# Nanobody variants against a Bacillaceae phosphohexomutase

The target was a phosphohexomutase from Bacillaceae, possibly a single domain of it.

Target sequence: MYKWDVKGKAVFSFNEQYLLLSVIKGDGILVHSGEQYSLKKGTHLIIPVGLGEFEVDGDCELMVVSHP

Starting nanobody (numbered sequentially along the chain, as is the target): DVQLVESGGGLVQPGGSLRLSCAASGRTFSSNNMGWFRQAPGKAREFVVAITSGGNTQDAVSLEGRFTISRDNAKNTVYLQINSLRPEDTAVYYCASSSRDGFGYLYDEDYYDYWGQGTLVTVSS

Structure prediction before any mutation:
Amino acid sequence: MYKWDVKGKAVFSFNEQYLLLSVIKGDGILVHSGEQYSLKKGTHLIIPVGLGEFEVDGDCELMVVSHP
Amino acid sequence: DVQLVESGGGLVQPGGSLRLSCAASGRTFSSNNMGWFRQAPGKAREFVVAITSGGNTQDAVSLEGRFTISRDNAKNTVYLQINSLRPEDTAVYYCASSSRDGFGYLYDEDYYDYWGQGTLVTVSS
Repeated sequence: MYKWDVKGKAVFSFNEQYLLLSVIKGDGILVHSGEQYSLKKGTHLIIPVGLGEFEVDGDCELMVVSHP
Repeated sequence: DVQLVESGGGLVQPGGSLRLSCAASGRTFSSNNMGWFRQAPGKAREFVVAITSGGNTQDAVSLEGRFTISRDNAKNTVYLQINSLRPEDTAVYYCASSSRDGFGYLYDEDYYDYWGQGTLVTVSS
């Protein structure tokens, strides 16, 4: 289990495993293929295998679990 | 292409603090992602914390936020601030660098192409 601290933009291009993201502090947006998804405290997301590139933009902390 | 030299290790008492430095050589430091790993005697090397070229960070939750990474691109140096030191923090601490674009799993050793020789931190029991 890992904590991500995002301030500004972070672009993710790795997609060989799915990720479980939980926003524990702050807010932001997740952008994928032009679609925006709100990130706020208590938001939970599943990033499926093969999603490709996505971006997180904001000032937030995320709890991250990757499935082996 | 990149050489990394850690420094600042030593003997400290429990509850103390220590700042490690990692001096990088090479022209691309400011574009690289940097990480800290550690290896305790008899154990596998484990992820501590990482920072991207853009300043975003990842840390291992099991370390309870006691480890903070920062970087100074003007000095080609990355730092590890270790607070509330415990005997179980005794380990060789390694600096690592990756030139890969985007965020991968910065906690994964295989993501990093360049490694320092390590600096020993000993916390007295």

All structures and outcomes described here were computed, and none rests on a binding measurement.

## 1. Tyr105 to Leu

Changing Tyr105 to Leu in the nanobody's CDR3 was predicted to boost binding. The tyrosine had rested against target Phe14 and Leu19 and hydrogen-bonded to the backbone of target Gln17, whereas the leucine held no consistent contact. The salt bridge between binder Asp59 and target Lys3 also disappeared. These losses did not explain the gain, but the variant became the incumbent, the best design so far.

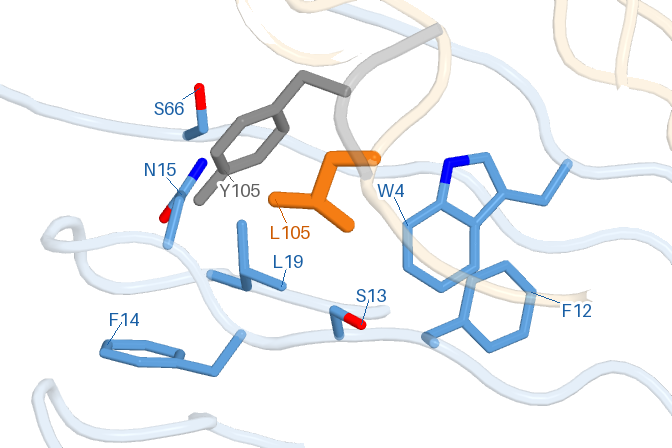
Tyr105 to Leu, with the old side chain in gray, the new one in orange, and target residues including Phe14 and Leu19 in blue. These views use one predicted model apiece and draw its polar contacts as dashes; the text goes by what most predictions agree on, which may be fewer bonds.

## 2. Asp59 to Ser

Replacing Asp59 with Ser in CDR2 left predicted binding essentially unchanged. Serine gave up the aspartate's packing against target Lys3 but kept the backbone-to-backbone hydrogen bond to it. With the salt bridge already absent, this position seemed to contribute mainly through its main chain. The incumbent kept Asp59.

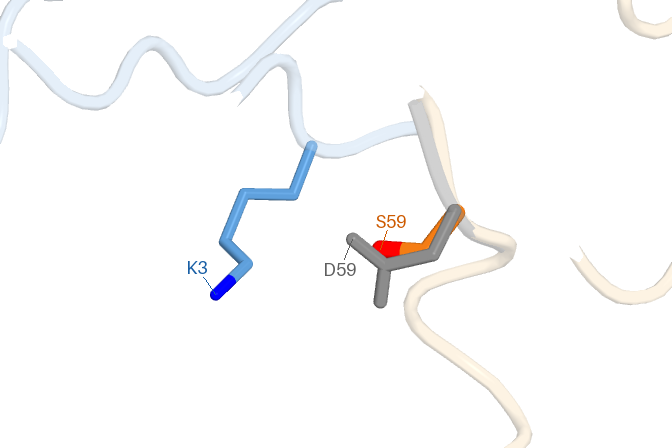
Asp59 to Ser, beside target Lys3.

## 3. Gly102 to Pro and Phe103 to Leu

Two CDR3 edits, Gly102 to Pro and Phe103 to Leu, were together predicted to stabilize the complex. In the incumbent, both old residues had only grazed target Val11. Pro102 now lay against target Val11, Phe12, Ser13 and Glu53, while Leu103 met Val11 and Phe12 and formed main-chain hydrogen bonds with Val11 and Ser13. Binder Leu105 also reached target Gln17, although binder Asn56 lost its bond to the target Lys9 backbone.

Proline restricts backbone motion and may have held the loop in register with the target strand, but this variant could not apportion the credit. Both edits were carried forward.

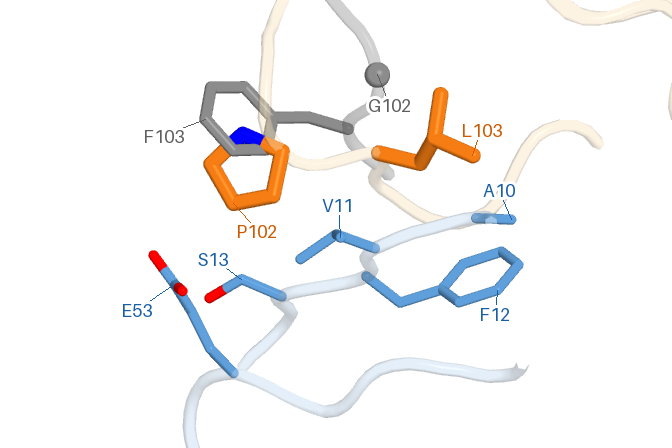
Gly102 to Pro and Phe103 to Leu, with target Ala10 through Ser13 and Glu53.

## 4. Pro102 to Asp

The calculation disfavored Pro102 to Asp. Of the proline's target partners, aspartate retained only Ser13, losing Val11, Phe12 and Glu53. Binder Leu103 picked up target Ala10, while binder Leu105 lost target Leu19, which it had touched in the incumbent. A carboxylate was probably a poor substitute for a nonpolar ring on this partly hydrophobic patch, especially near the acidic Glu53. Pro102 stayed.

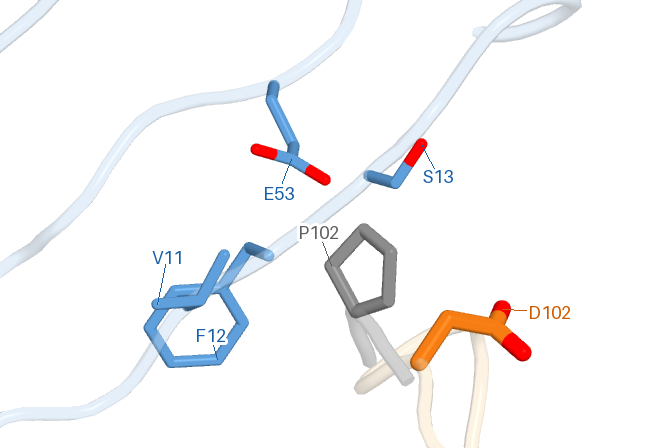
Pro102 to Asp, near target Val11, Phe12, Ser13 and Glu53.

## 5. Asn56 to Arg and Thr57 to Asn

Combining Asn56 to Arg with Thr57 to Asn in CDR2 was predicted to diminish binding sharply. In the incumbent, Asn56 touched target Val6 and hydrogen-bonded to the Lys7 backbone, and Thr57 paired its main chain with target Asp5. The variant could not be placed reliably on the target, so its contacts could not be read. A long cation near target Lys7 and Lys9 was a plausible liability, though either edit could have been responsible. Neither was kept.

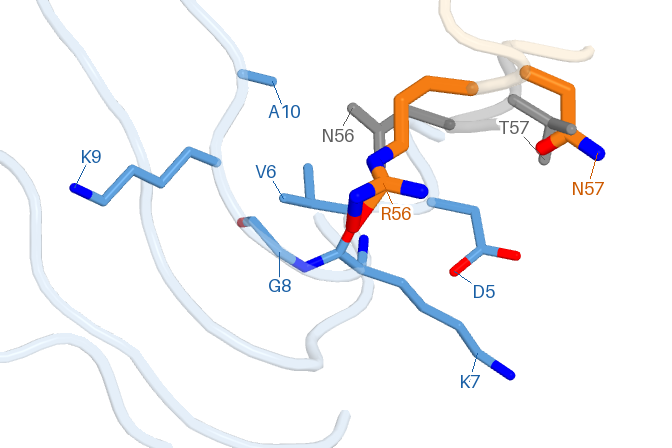
Asn56 to Arg and Thr57 to Asn, alongside target Asp5 through Ala10.

## 6. Leu103 to Tyr

Leu103 to Tyr was predicted to destabilize the complex. Tyrosine preserved the main-chain bonds to target Val11 and Ser13, but its packing moved from Val11 and Phe12 to Ala10. Binder Leu105 lost target Leu19, and binder Asn56 regained its bond to the target Lys9 backbone. The large, flat ring apparently fitted this part of the strand less well than a branched aliphatic group. The incumbent was unchanged.

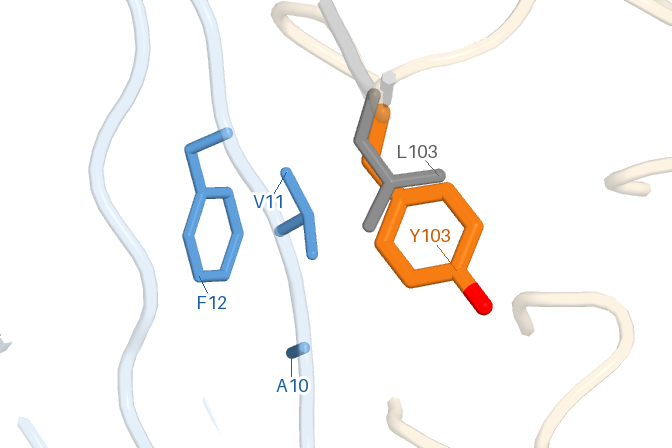
Leu103 to Tyr, against target Ala10, Val11 and Phe12.

## 7. Gln58 to Met and Pro102 to Gly

Gln58 to Met in CDR2, paired with Pro102 to Gly in CDR3, was strongly disfavored by the calculation. Methionine still lay against target Trp4 and added Tyr2, but lacked the glutamine's hydrogen bond to Trp4. Glycine only brushed target Val11 and Ser13. Binder Leu103 lost its bond to target Ser13, and binder Leu105 left target Gln17 and Leu19.

New contacts from binder Asn56 to the target Lys9 backbone and from Leu103 to target Ala10 did not compensate. The pattern suggested a loosened CDR3, although the methionine's share was unknown. Both edits were discarded.

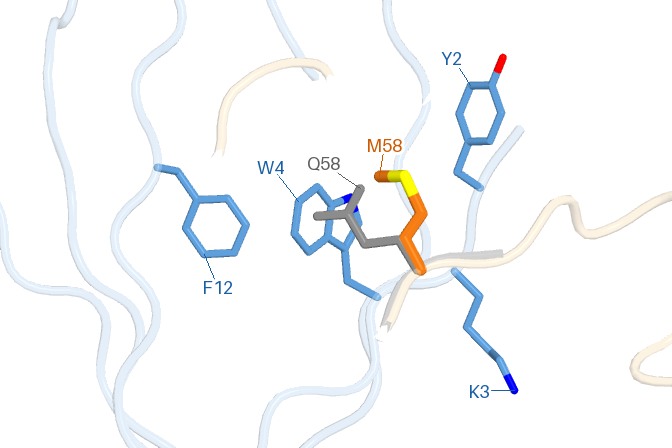
Gln58 to Met, with target Tyr2, Lys3, Trp4 and Phe12.

## 8. Asn56 to Ser

Shortening Asn56 to Ser was predicted to boost binding. Like asparagine, serine touched target Val6 and hydrogen-bonded to the backbone of Lys7, so the contacts offered no explanation. The smaller polar side chain may have made the same interactions with less crowding or less loss of mobility. This variant became the incumbent.

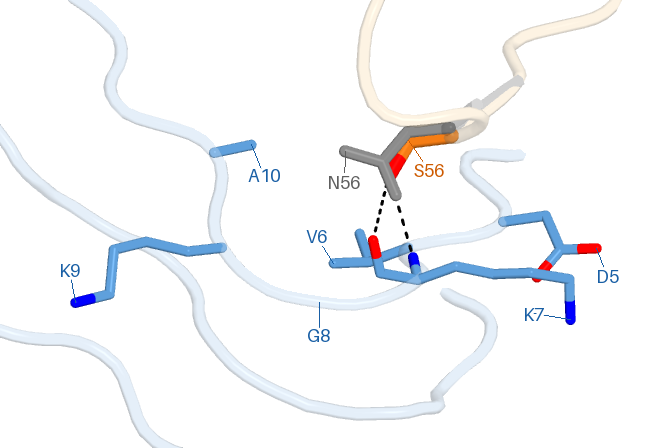
Asn56 to Ser, next to target Val6, Lys7 and their neighbors.

## 9. Asp59 to Glu and Leu103 to Trp

Together, Asp59 to Glu and Leu103 to Trp were predicted to diminish binding. Glutamate reproduced the aspartate's packing and main-chain bond with target Lys3, without forming a salt bridge. Tryptophan kept the backbone bonds to target Val11 and Ser13 and the contact with Phe12, but exchanged packing against Val11 for Ala10. The resemblance to the Tyr103 result pointed toward the bulky ring, though the edits were not tested separately. Neither was adopted.

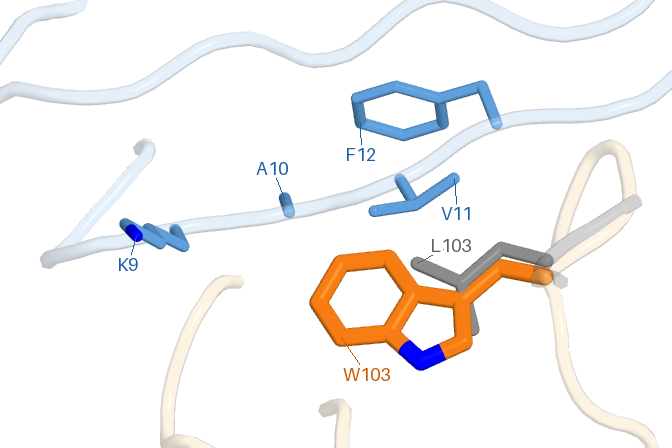
Leu103 to Trp, beside target Lys9 through Phe12.

## 10. Leu105 to His

The calculation disfavored changing Leu105 to His. By this stage the leucine was nestled against target Phe14, Gln17 and Leu19. Histidine kept only Phe14 of these and added a hydrogen bond to the target Ser13 backbone. Meanwhile, binder Leu103 lost its own bond to Ser13 and its contact with target Phe12, and binder Gln58 lost its bond to target Trp4. The new polar interaction seemed to come at the expense of the surrounding fit, and Leu105 was retained.

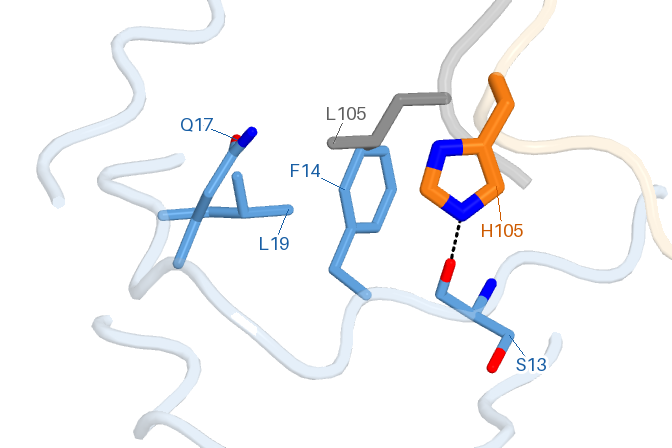
Leu105 to His, among target Ser13, Phe14, Gln17 and Leu19.

## 11. Pro102 to Leu and Asp108 to Asn

A variant carrying Pro102 to Leu and Asp108 to Asn, both in CDR3, was predicted to destabilize the complex. Leu102 reached target Val11, Ser13 and Glu53 but missed Phe12, and Asn108 lost the aspartate's marginal contact with target Gln17. Binder Ala60 and Leu103 gained contacts with target Tyr2 and Ala10, respectively. Hydrophobicity alone may not have replaced proline's shape and rigidity, although the second edit left this uncertain. The incumbent stood.

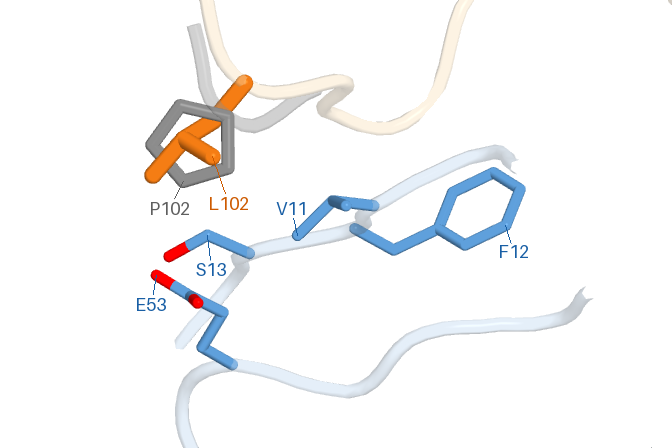
Pro102 to Leu, facing target Val11, Phe12, Ser13 and Glu53.

## 12. Pro102 to Ala

On its own, Pro102 to Ala was predicted to diminish binding. Alanine made only glancing contact with target Val11 and Ser13, and none with Phe12 or Glu53. Because this edit introduced neither charge nor bulk, it suggested that the proline ring itself mattered, as a contact surface, a backbone restraint or both. Proline was again kept.

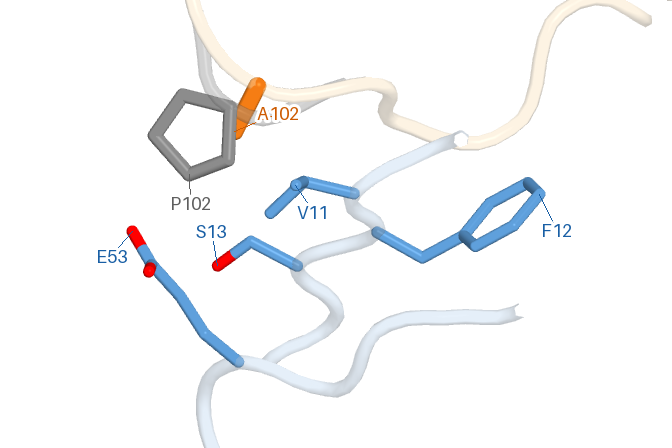
Pro102 to Ala, shown with target Val11 through Ser13 and Glu53.

## 13. Ser56 to Arg

Ser56 to Arg was predicted to destabilize the complex severely. Serine had touched target Val6 and bonded to the Lys7 backbone, but with arginine no dependable binding arrangement emerged. Since binder Thr57 was unchanged, arginine alone sufficed to produce the kind of loss seen in variant 5. Its size, its positive charge near the target lysines, or both were likely causes. Ser56 remained.

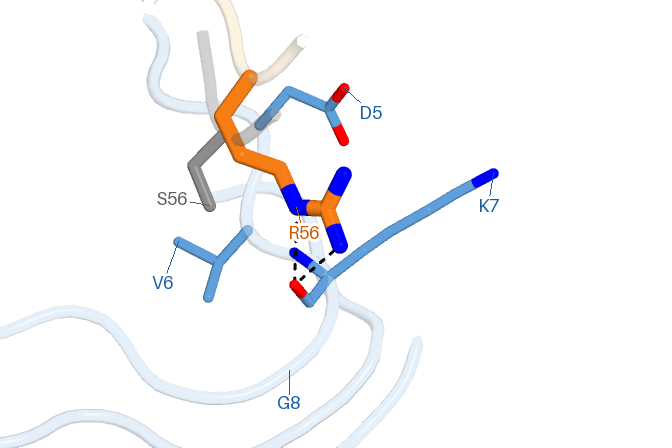
Ser56 to Arg, near target Asp5 through Gly8.

## 14. Gln58 to Phe and Asp108 to Ser

The calculation favored the combination of Gln58 to Phe and Asp108 to Ser. Phenylalanine gave up the hydrogen bond to target Trp4 but lay against both Trp4 and Phe12. Ser108 had no persistent partner, where aspartate had just skimmed target Gln17. In the binder framework, Ala60 gained target Tyr2 and Val61 lost target Lys3.

An aromatic cluster joining two target strands was the most visible reason for the gain, but a benefit from removing the charge at position 108 could not be excluded. Both edits entered the incumbent.

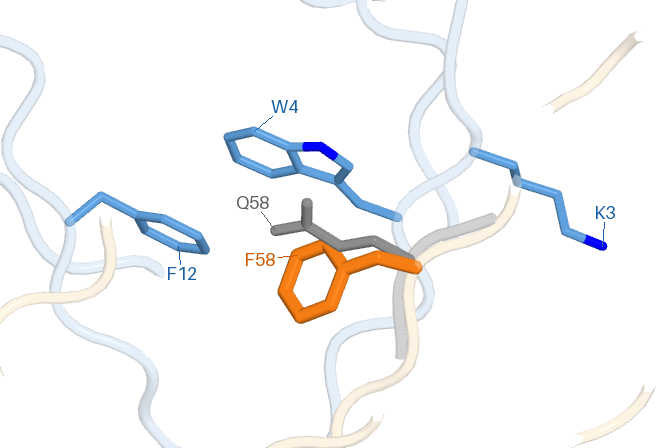
Gln58 to Phe, with target Lys3, Trp4 and Phe12.

## 15. Leu103 to Phe

Returning Leu103 to Phe, the starting residue, was predicted to diminish binding. The ring kept contact with target Val11 and Phe12 and added Ala10, and binder Tyr107 gained a hydrogen bond to target Trp4. However, the main-chain bond to target Ser13 was lost, leaving only the one to Val11. Extra bulk had perhaps shifted the loop along the strand. This single edit supported leucine in its own right, and Leu103 stayed.

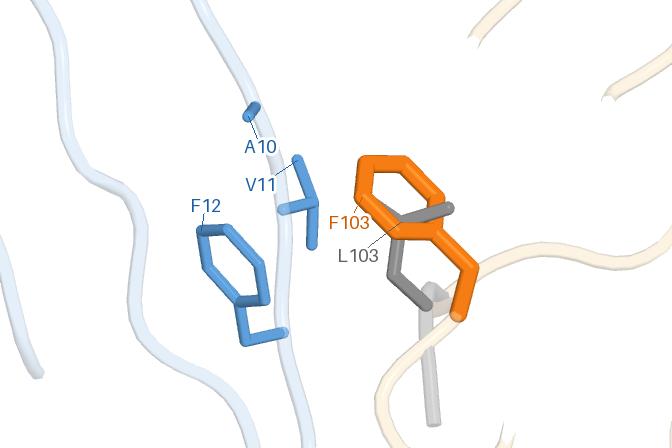
Leu103 to Phe, against target Ala10 through Phe12.

## 16. Gly54 to Ala

Gly54 to Ala in CDR2 had no appreciable effect on predicted stability. Glycine had been at the edge of contact with target Lys7, and alanine was similarly marginal with Lys7 and Lys9. The added methyl group seemed to be tolerated at this rim position without contributing. The incumbent kept Gly54.

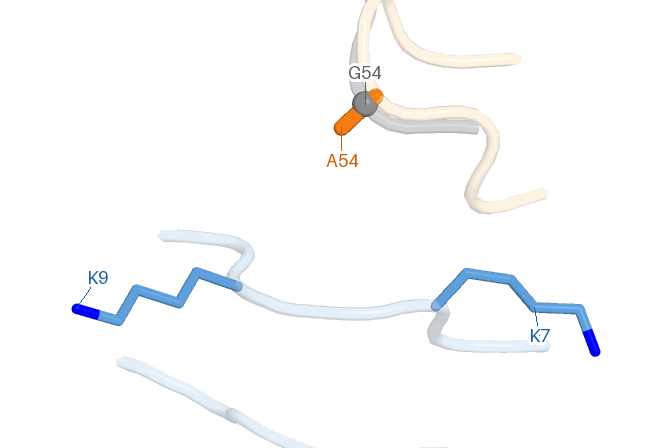
Gly54 to Ala, near target Lys7 and Lys9.

## 17. Pro102 to Ser and Leu103 to Tyr

Pro102 to Ser with Leu103 to Tyr was disfavored by the calculation. Serine replaced the proline's broad packing with hydrogen bonds to the backbone of target Val11 and Ser13. Tyrosine touched target Ala10 and Phe12 and kept the main-chain bond to Val11, but lost Val11 packing and the bond to Ser13. The serine's polar contacts did not rescue a tyrosine already disfavored in variant 6, and its own effect remained unresolved. Neither edit was carried forward.

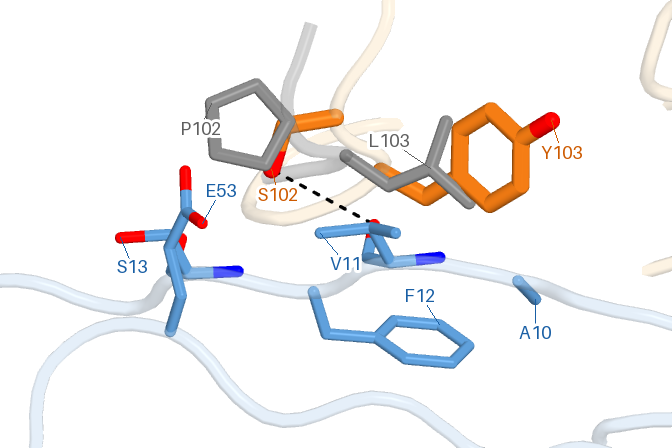
Pro102 to Ser and Leu103 to Tyr, with target Ala10 through Ser13 and Glu53.

## Final design and target preferences

The best design overall was variant 14, which had a confidently modelled interface and was predicted to bind far better than the starting nanobody. It carried Asn56 to Ser, Gln58 to Phe, Gly102 to Pro, Phe103 to Leu, Tyr105 to Leu and Asp108 to Ser.

Final sequence: DVQLVESGGGLVQPGGSLRLSCAASGRTFSSNNMGWFRQAPGKAREFVVAITSGGSTFDAVSLEGRFTISRDNAKNTVYLQINSLRPEDTAVYYCASSSRDPLGLLYSEDYYDYWGQGTLVTVSS

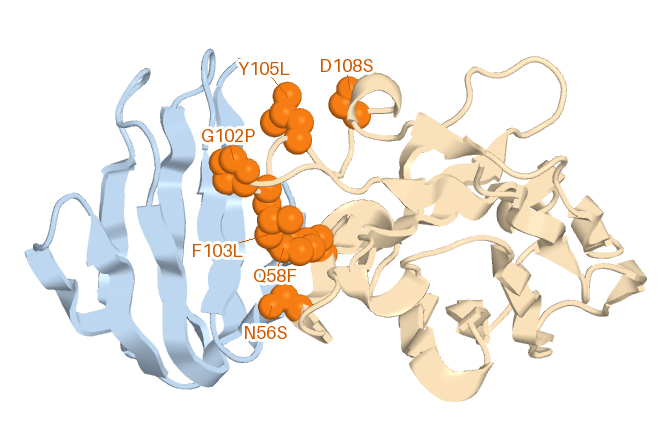
The final complex, with the target in pale blue, the binder in pale orange and the side chains that differ from the start as orange spheres.

The predictions favored a binder that paired its main chain with two target segments. Binder Thr57, Asp59 and Val61 bonded to target Asp5, Lys3 and Met1, respectively, while binder Leu103 bonded to target Val11 and Ser13. Binder Phe47, Ala60, Val61 and Tyr107 surrounded target Tyr2, and Tyr107 also hydrogen-bonded to target Ser66. Of the binder residues in these groups, Phe47, Ala60, Val61 and Tyr107 were never edited, so their preferences were untested.

In CDR2, the calculation favored a small polar residue at position 56 and, as part of a paired edit, an aromatic ring at 58 against target Trp4 and Phe12. Position 59 did not require a charge. In CDR3, it favored proline at 102 and leucine at both 103 and 105, along the target surface from Val11 to Gln17.

The predictions argued most strongly against arginine at 56. They also argued against replacing Pro102 or placing aromatic rings at 103 or 105. Added hydrogen bonds did not by themselves improve predicted binding, and the close fit of compact side chains appeared to matter more.